Biochemist: The target is the phosphocarrier protein HPr from Eubacteriales: MKEFTYQIREQNGIHARPAAQLVKEAQKFSSDLTVEKDGRSANLKKLFALMALNVRCGDKVVLSVSGPDEQNAMQSLKTFFQEYL

The starting binder is a nanobody: QVQLQESGGGLVQPGGSLRLSCAASGSTSSIYAMGWYRQAPGKQREQVATIRSDRPPAYADSVKGRFTISRDNAKNTVYLQMNSLKPEDTAVYYCNARVEIGIDIYNNSWGQGTQVTVSS

Co-folded model of the target and the binder:
């Protein structure tokens, strides 16, 4: 089980386009992937759940991964957030 | 709503053991997962262990092989058996429940925390 904390830099936050790309990336892995903001969390493989968190620029989020491919999943999520969010 | 009550913290020497307990009450049928977090002074709260009915227990790398999470469903209680304790395990330990509030959306419920101090 691995965690990563990140502060969102993207001006529009995790809006529909990066959200759809992030969900597609998350679905490549068999591990459980979650994102948390302000005490609420969502399954990162589900677009509507991710959008319901309403993650905005400046928000601090915690990514959690747990499962057989968690090392690769966390590396992929870190790269995605650092490059696009 | 879900309420969480931790117990079992204390002062222990390096290499020692402690067992933490967390009793859940209230709307426990909506609990998706339970777990333990910890927060050392000046650090962010971090996940230590999680348990849910359809997955093997999961652990942070720093505690694998030393800590064991288990559940007693009849008592709505989770336990954290902490063995081979190190000074870096010193923290306030929080019980957590992820409570389902929508499809694939969860709210975190927290206990008050229990102090674990590992010192010679």

Where do they meet?

Structural biologist: Numbering each chain sequentially, the binder's CDR3 runs along target residues G39 to N43 and reaches the helix at A49. CDR2 and the framework meet the target's N-terminus, D32 and E70. All structures and outcomes here are computed predictions, not measurements.

Biochemist: Take Y106R in CDR3, where the tyrosine makes a backbone hydrogen bond with target S41.

Structural biologist: It is expected to hurt badly, and the model finds no reliable placement for the mutant. Arginine could make the same backbone bond, so the ring may matter, or the new charge may be unwelcome.

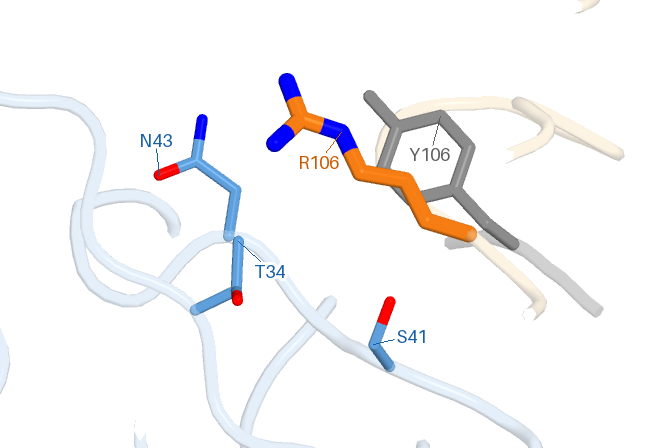
Y106R near target T34, S41 and N43, with the old side chain gray, the new one orange and target residues blue. These views use one predicted model apiece and draw its polar contacts as dashes; the description keeps to bonds found in a majority of the models.

Biochemist: And D104L? This CDR3 aspartate hydrogen-bonds to target N43 through backbone and side chain, and rests against K46.

Structural biologist: The mutant is far less likely to bind, by the model, and has no convincing pose. Leucine probably sacrifices the polar fit to N43 and a favorable charge near K46.

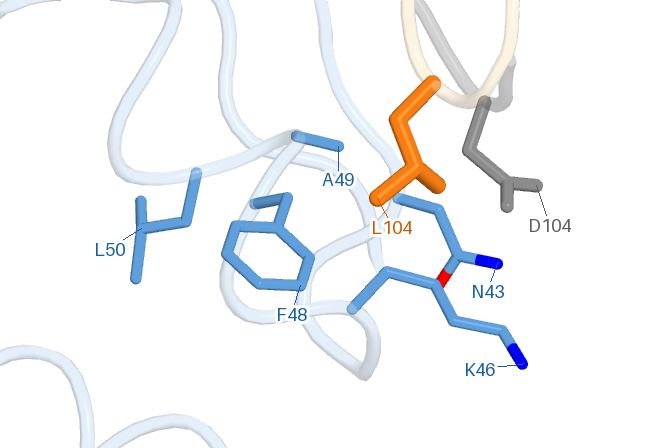
D104L laid onto the earlier pose, near target N43, K46 and A49.

Biochemist: What about I103F, at a CDR3 position that only grazes target A49?

Structural biologist: The prediction hardly moves, so isoleucine stays. Phenylalanine also just grazes A49, suggesting little surface to exploit, although binder N107 gains a hydrogen bond to target R40.

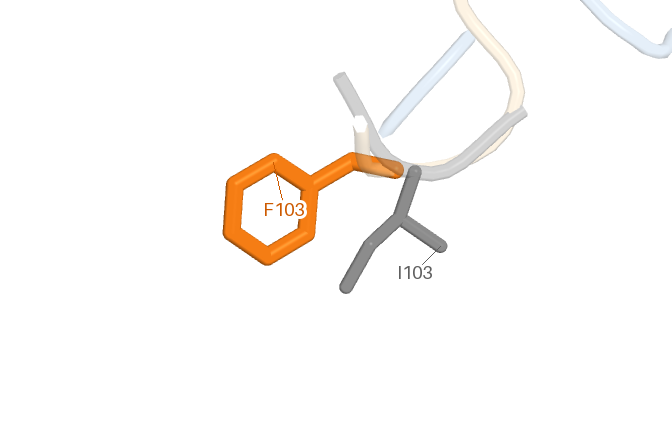
I103F, with no target residue close enough to draw.

Biochemist: R52M replaces a CDR2 arginine that forms a salt bridge with target D32.

Structural biologist: That is expected to hurt severely, and no dependable pose emerges. Methionine is long but uncharged, so the lost bridge is the likely cause.

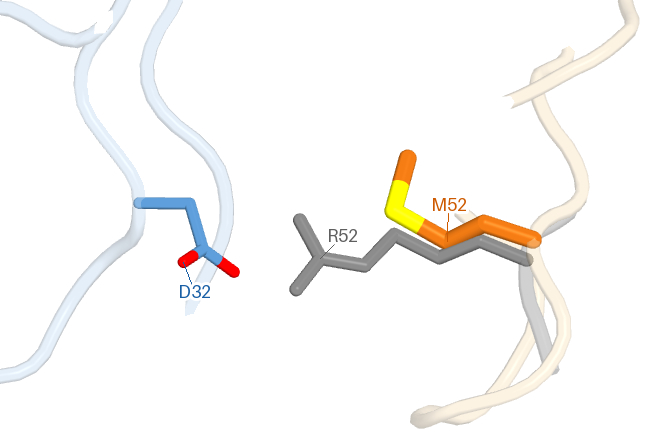
R52M beside target D32.

Biochemist: How about I105L? The CDR3 isoleucine lies against target A49.

Structural biologist: This is expected to help, and the mutant becomes the best design so far. Leucine contacts target A42 and A52 instead. Branching farther from the backbone probably lets it fit the nonpolar patch between strand and helix.

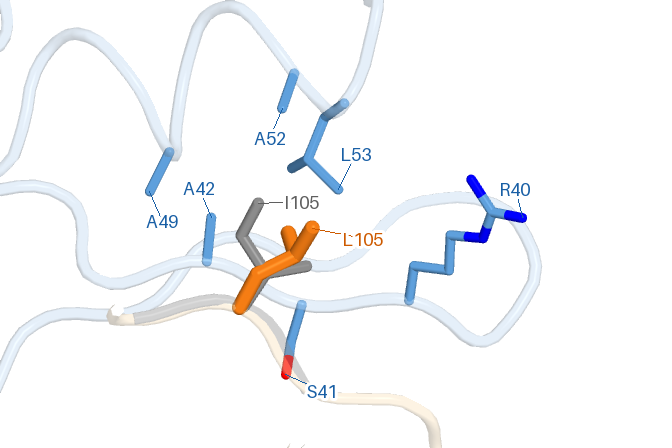
I105L near target A42, A49, A52 and L53.

Biochemist: On that background, D104P replaces the aspartate that meets target N43 and K46.

Structural biologist: Binding becomes much less likely, by the model, which cannot place the mutant with confidence. Proline lacks both the carboxylate and a backbone NH, so it may disrupt both kinds of bond to N43.

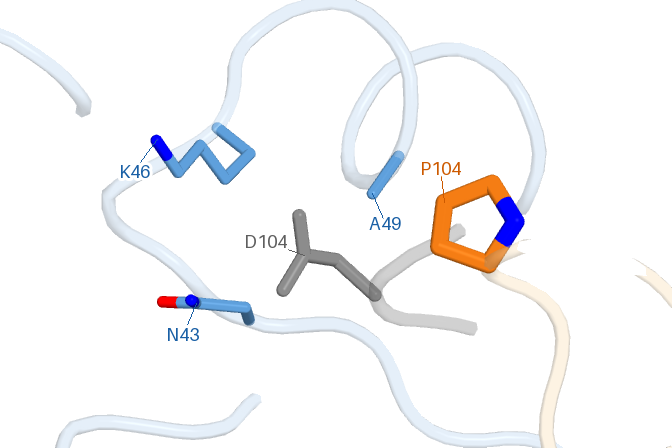
D104P laid onto the earlier pose, near target N43, K46 and A49.

Biochemist: Consider L105Q/N107T. The leucine contacts target A42 and A52, and the asparagine brushes G39 and R40.

Structural biologist: The pair is predicted to be about neutral and is not kept. Q105 shifts to target A49, while T107 hydrogen-bonds to the G39 backbone. A gain may offset a loss, but the replacements cannot be separated.

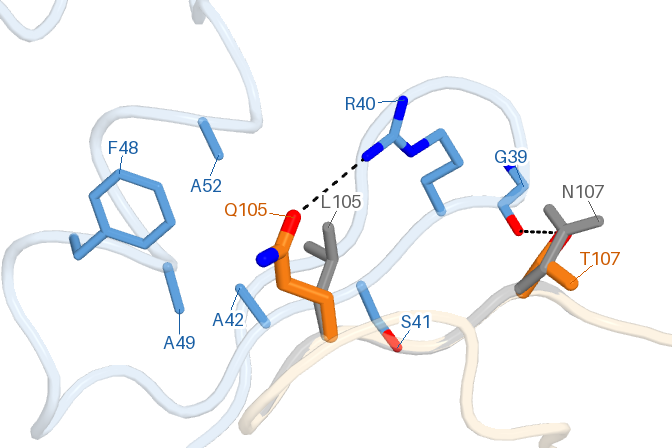
L105Q/N107T near target G39, R40, A42, A49 and A52.

Biochemist: What does Y59K do? This CDR2 tyrosine pairs its backbone with target M1.

Structural biologist: It is expected to hurt. Lysine keeps that backbone bond, so the contacts do not explain the drop.

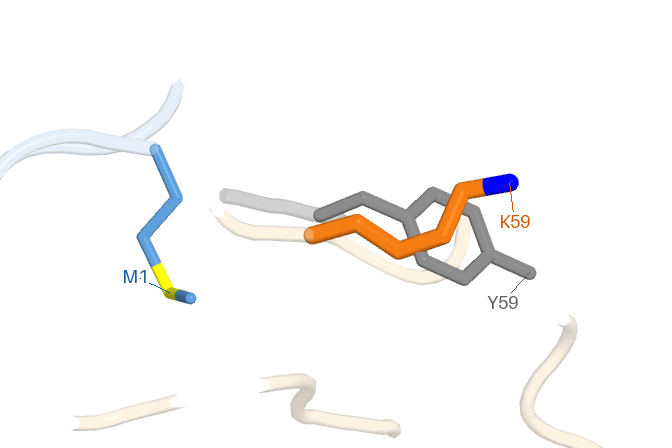
Y59K beside target M1.

Biochemist: R55H changes the other CDR2 arginine bridging to target D32.

Structural biologist: By the model, this mutant is less likely to bind. Histidine, shorter and mostly uncharged, makes only glancing contact with D32, so the missing salt bridge probably accounts for it.

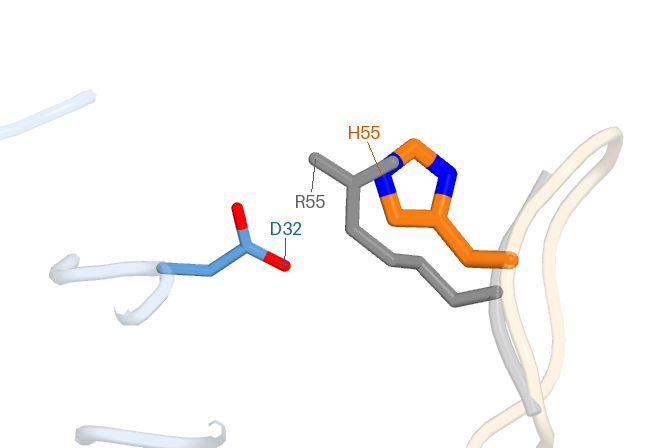
R55H beside target D32.

Biochemist: And R52Y/Y59I, at the bridge to target D32 and the backbone pairing with M1?

Structural biologist: Together they are expected to hurt greatly. Y52 has no lasting target contact, I59 keeps its backbone bond, and binder R55 now also leans against D32. Losing the bridge would fit R52M, but either replacement could contribute.

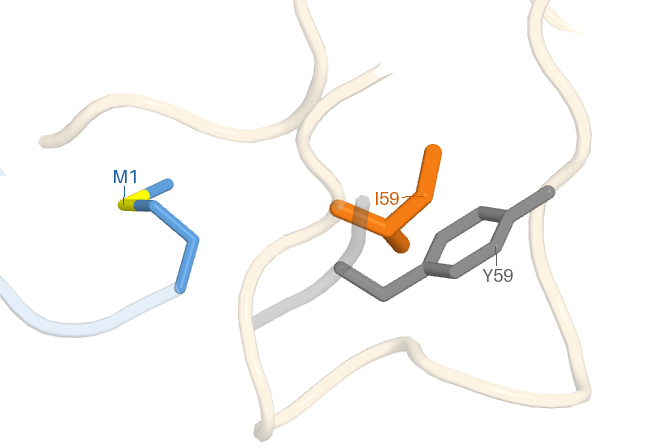
The Y59I replacement beside target M1.

Biochemist: L105T puts threonine where leucine meets target A42 and A52.

Structural biologist: Binding is less likely, by the model. Threonine contacts A49 instead. Like the original isoleucine, it branches close to the backbone and may lack the reach for that patch.

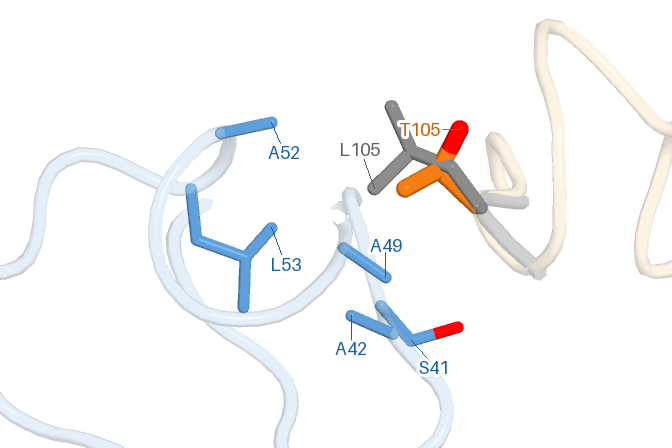
L105T near target A42, A49 and A52.

Biochemist: What of D104F, again at the contact with target N43 and K46?

Structural biologist: The replacement is expected to hurt. Phenylalanine keeps the backbone bond and lies against both residues, but loses the side-chain hydrogen bond to N43. Bulk seems a poor substitute for that polar contact.

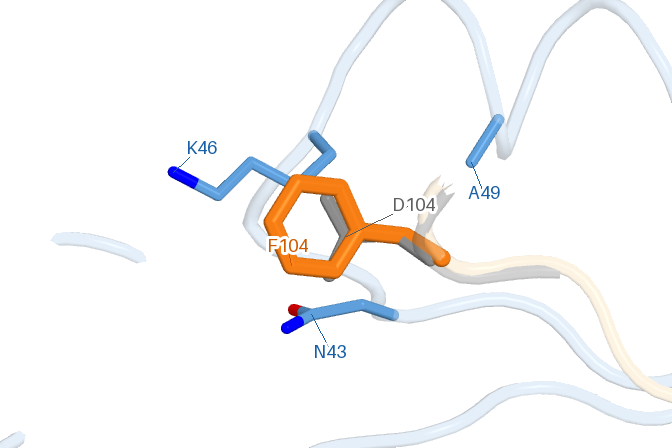
D104F near target N43, K46 and A49.

Biochemist: R52Q puts an amide in place of the arginine bridging to target D32.

Structural biologist: The model makes this mutant less likely to bind. Glutamine scarcely reaches D32, and although binder Q47 gains a hydrogen bond to target S64, that apparently cannot make up for the charge pair.

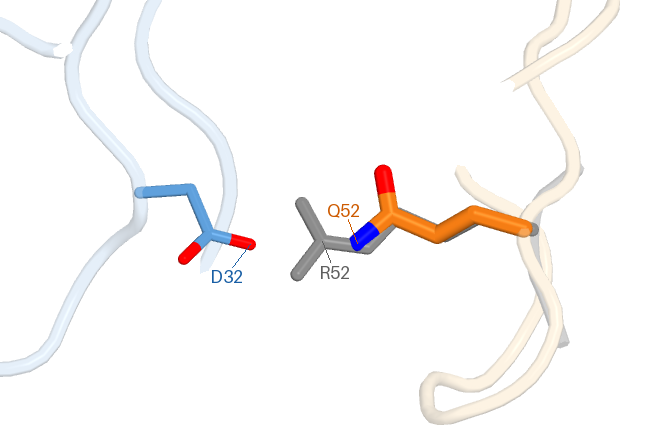
R52Q beside target D32.

Biochemist: Then N108H in CDR3? The asparagine hydrogen-bonds to target E36 and pairs its backbone with G39.

Structural biologist: It is expected to help, giving a new best design so far. Histidine gives up E36 but keeps the backbone bond, lies along target G39, R40 and S41, and hydrogen-bonds to S41. Binder Q47 also gains a hydrogen bond to target E3. A flat, polar ring probably covers this strand edge better.

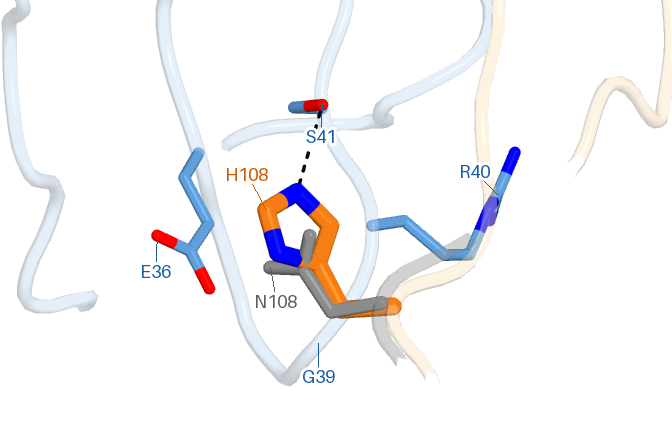
N108H near target E36, G39, R40 and S41.

Biochemist: Building on that, take Y32F/N107L. The CDR1 tyrosine has no stable target contact, and the asparagine skims target G39 and R40.

Structural biologist: This mutant is more likely to bind, by the model, and both replacements join the best design so far. F32 stays off the target and L107 still only skims it, so the contacts give no reason, and neither can be credited alone.

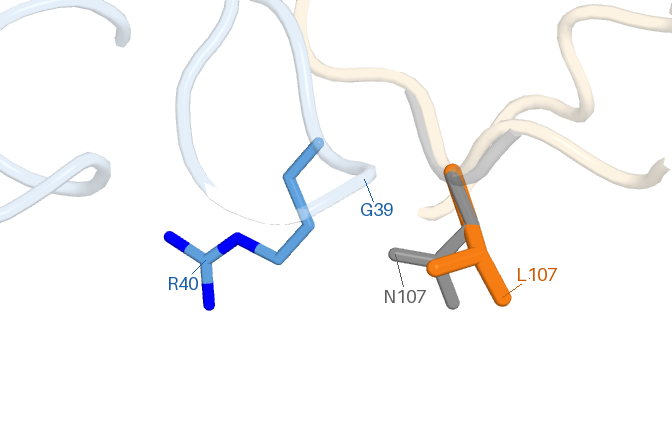
The N107L replacement near target G39 and R40.

Biochemist: How does D104L fare on this background, where aspartate still meets target N43 and K46?

Structural biologist: It is again expected to hurt badly. This time there is a pose, retaining the backbone bond and contact with both residues. The side-chain hydrogen bond is gone, which again points to the carboxylate.

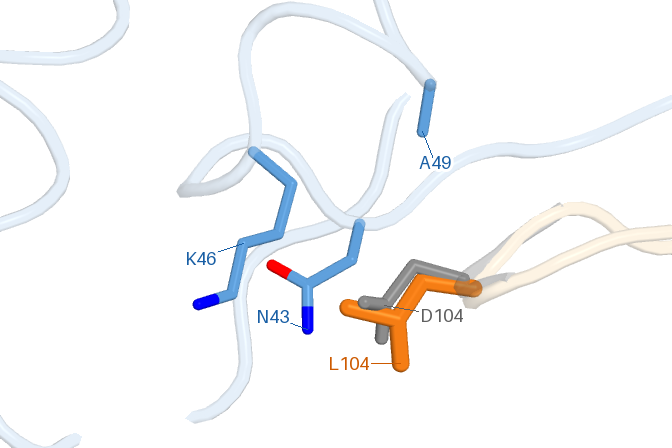
D104L near target N43, K46 and A49.

Biochemist: I103V shortens the side chain that grazes target A49.

Structural biologist: Predicted binding is essentially unchanged, and isoleucine remains. Valine touches A49 just as lightly, consistent with a peripheral position.

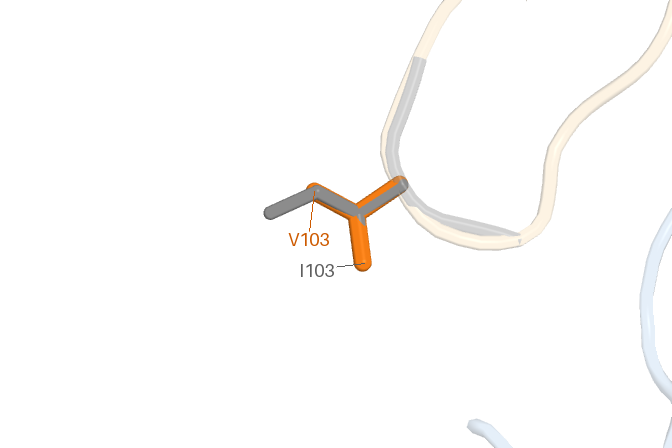
I103V, with no target residue near enough to show.

Biochemist: And R52K/I103L, changing the bridge to target D32 and that light contact with A49?

Structural biologist: The combination is expected to hurt. Lysine keeps a salt bridge and leucine still brushes A49. Since position 103 tolerates other changes, arginine's broad guanidinium group may suit D32 better, but this mutant does not isolate that.

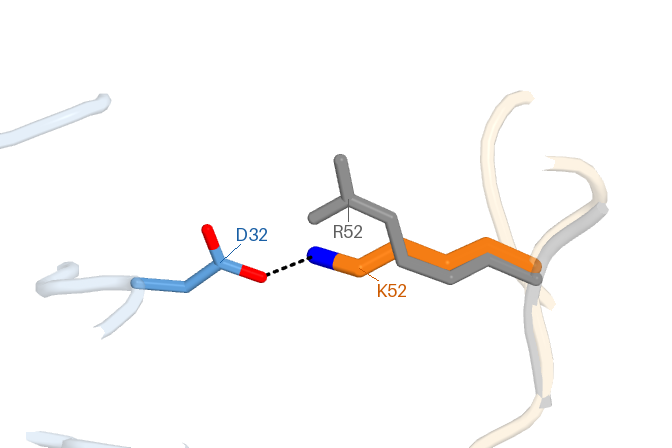
The R52K replacement beside target D32.

Biochemist: What about H108N? The histidine lies along target G39 to S41, hydrogen-bonding to both.

Structural biologist: That makes binding less likely, by the model. Asparagine regains target E36 and keeps G39, but loses R40 and S41, and binder Q44 loses contact with target T5. This supports the idea that the ring fits here better.

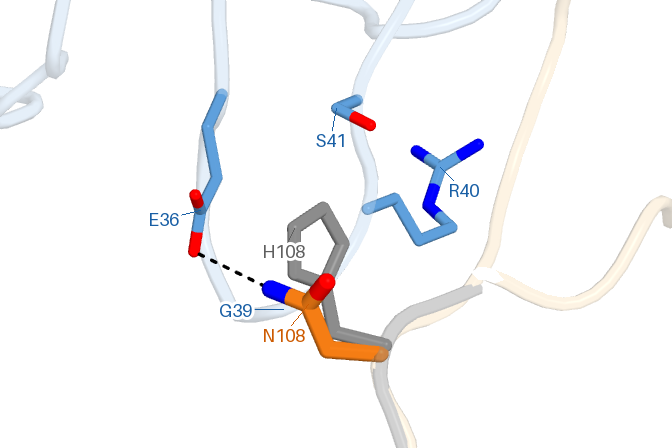
H108N near target E36, G39, R40 and S41.

Biochemist: Which design is best overall?

Structural biologist: Y32F/I105L/N107L/N108H, which has a confidently modelled interface and is far more likely to bind than the start, by the model. Its sequence is: QVQLQESGGGLVQPGGSLRLSCAASGSTSSIFAMGWYRQAPGKQREQVATIRSDRPPAYADSVKGRFTISRDNAKNTVYLQMNSLKPEDTAVYYCNARVEIGIDLYLHSWGQGTQVTVSS

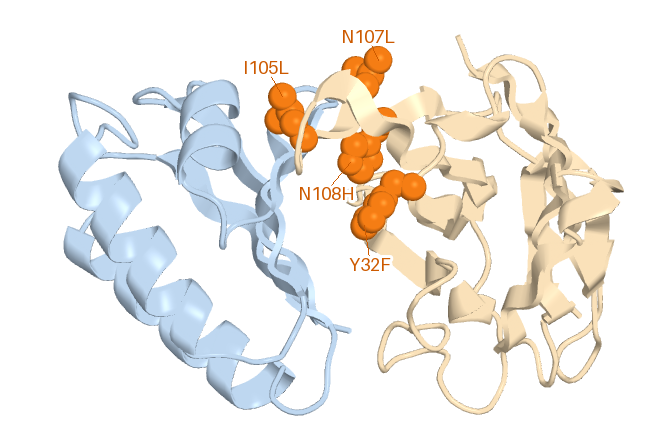
The final complex, with the target pale blue, the binder pale orange and the changed side chains as orange spheres.

Biochemist: So what does this target want from a binder?

Structural biologist: The predictions favor arginines at binder positions 52 and 55 facing target D32, and a CDR3 paired along the target's strand edge. There they favor aspartate at 104 for target N43 and K46, leucine at 105 for the nonpolar patch (A42 and L53 in the final model), and histidine at 108 for G39 to S41.

They also favor keeping the binder's Y59 and Y106, whose backbones pair with target M1 and S41, and F32 with L107 as a pair. Binder D61 and K64 bridge to target K2 and E70, but are untested, while position 103 accepts varied nonpolar side chains. The model argues against removing either arginine, making 104 nonpolar, putting threonine at 105, or placing a positive charge at 59 or 106.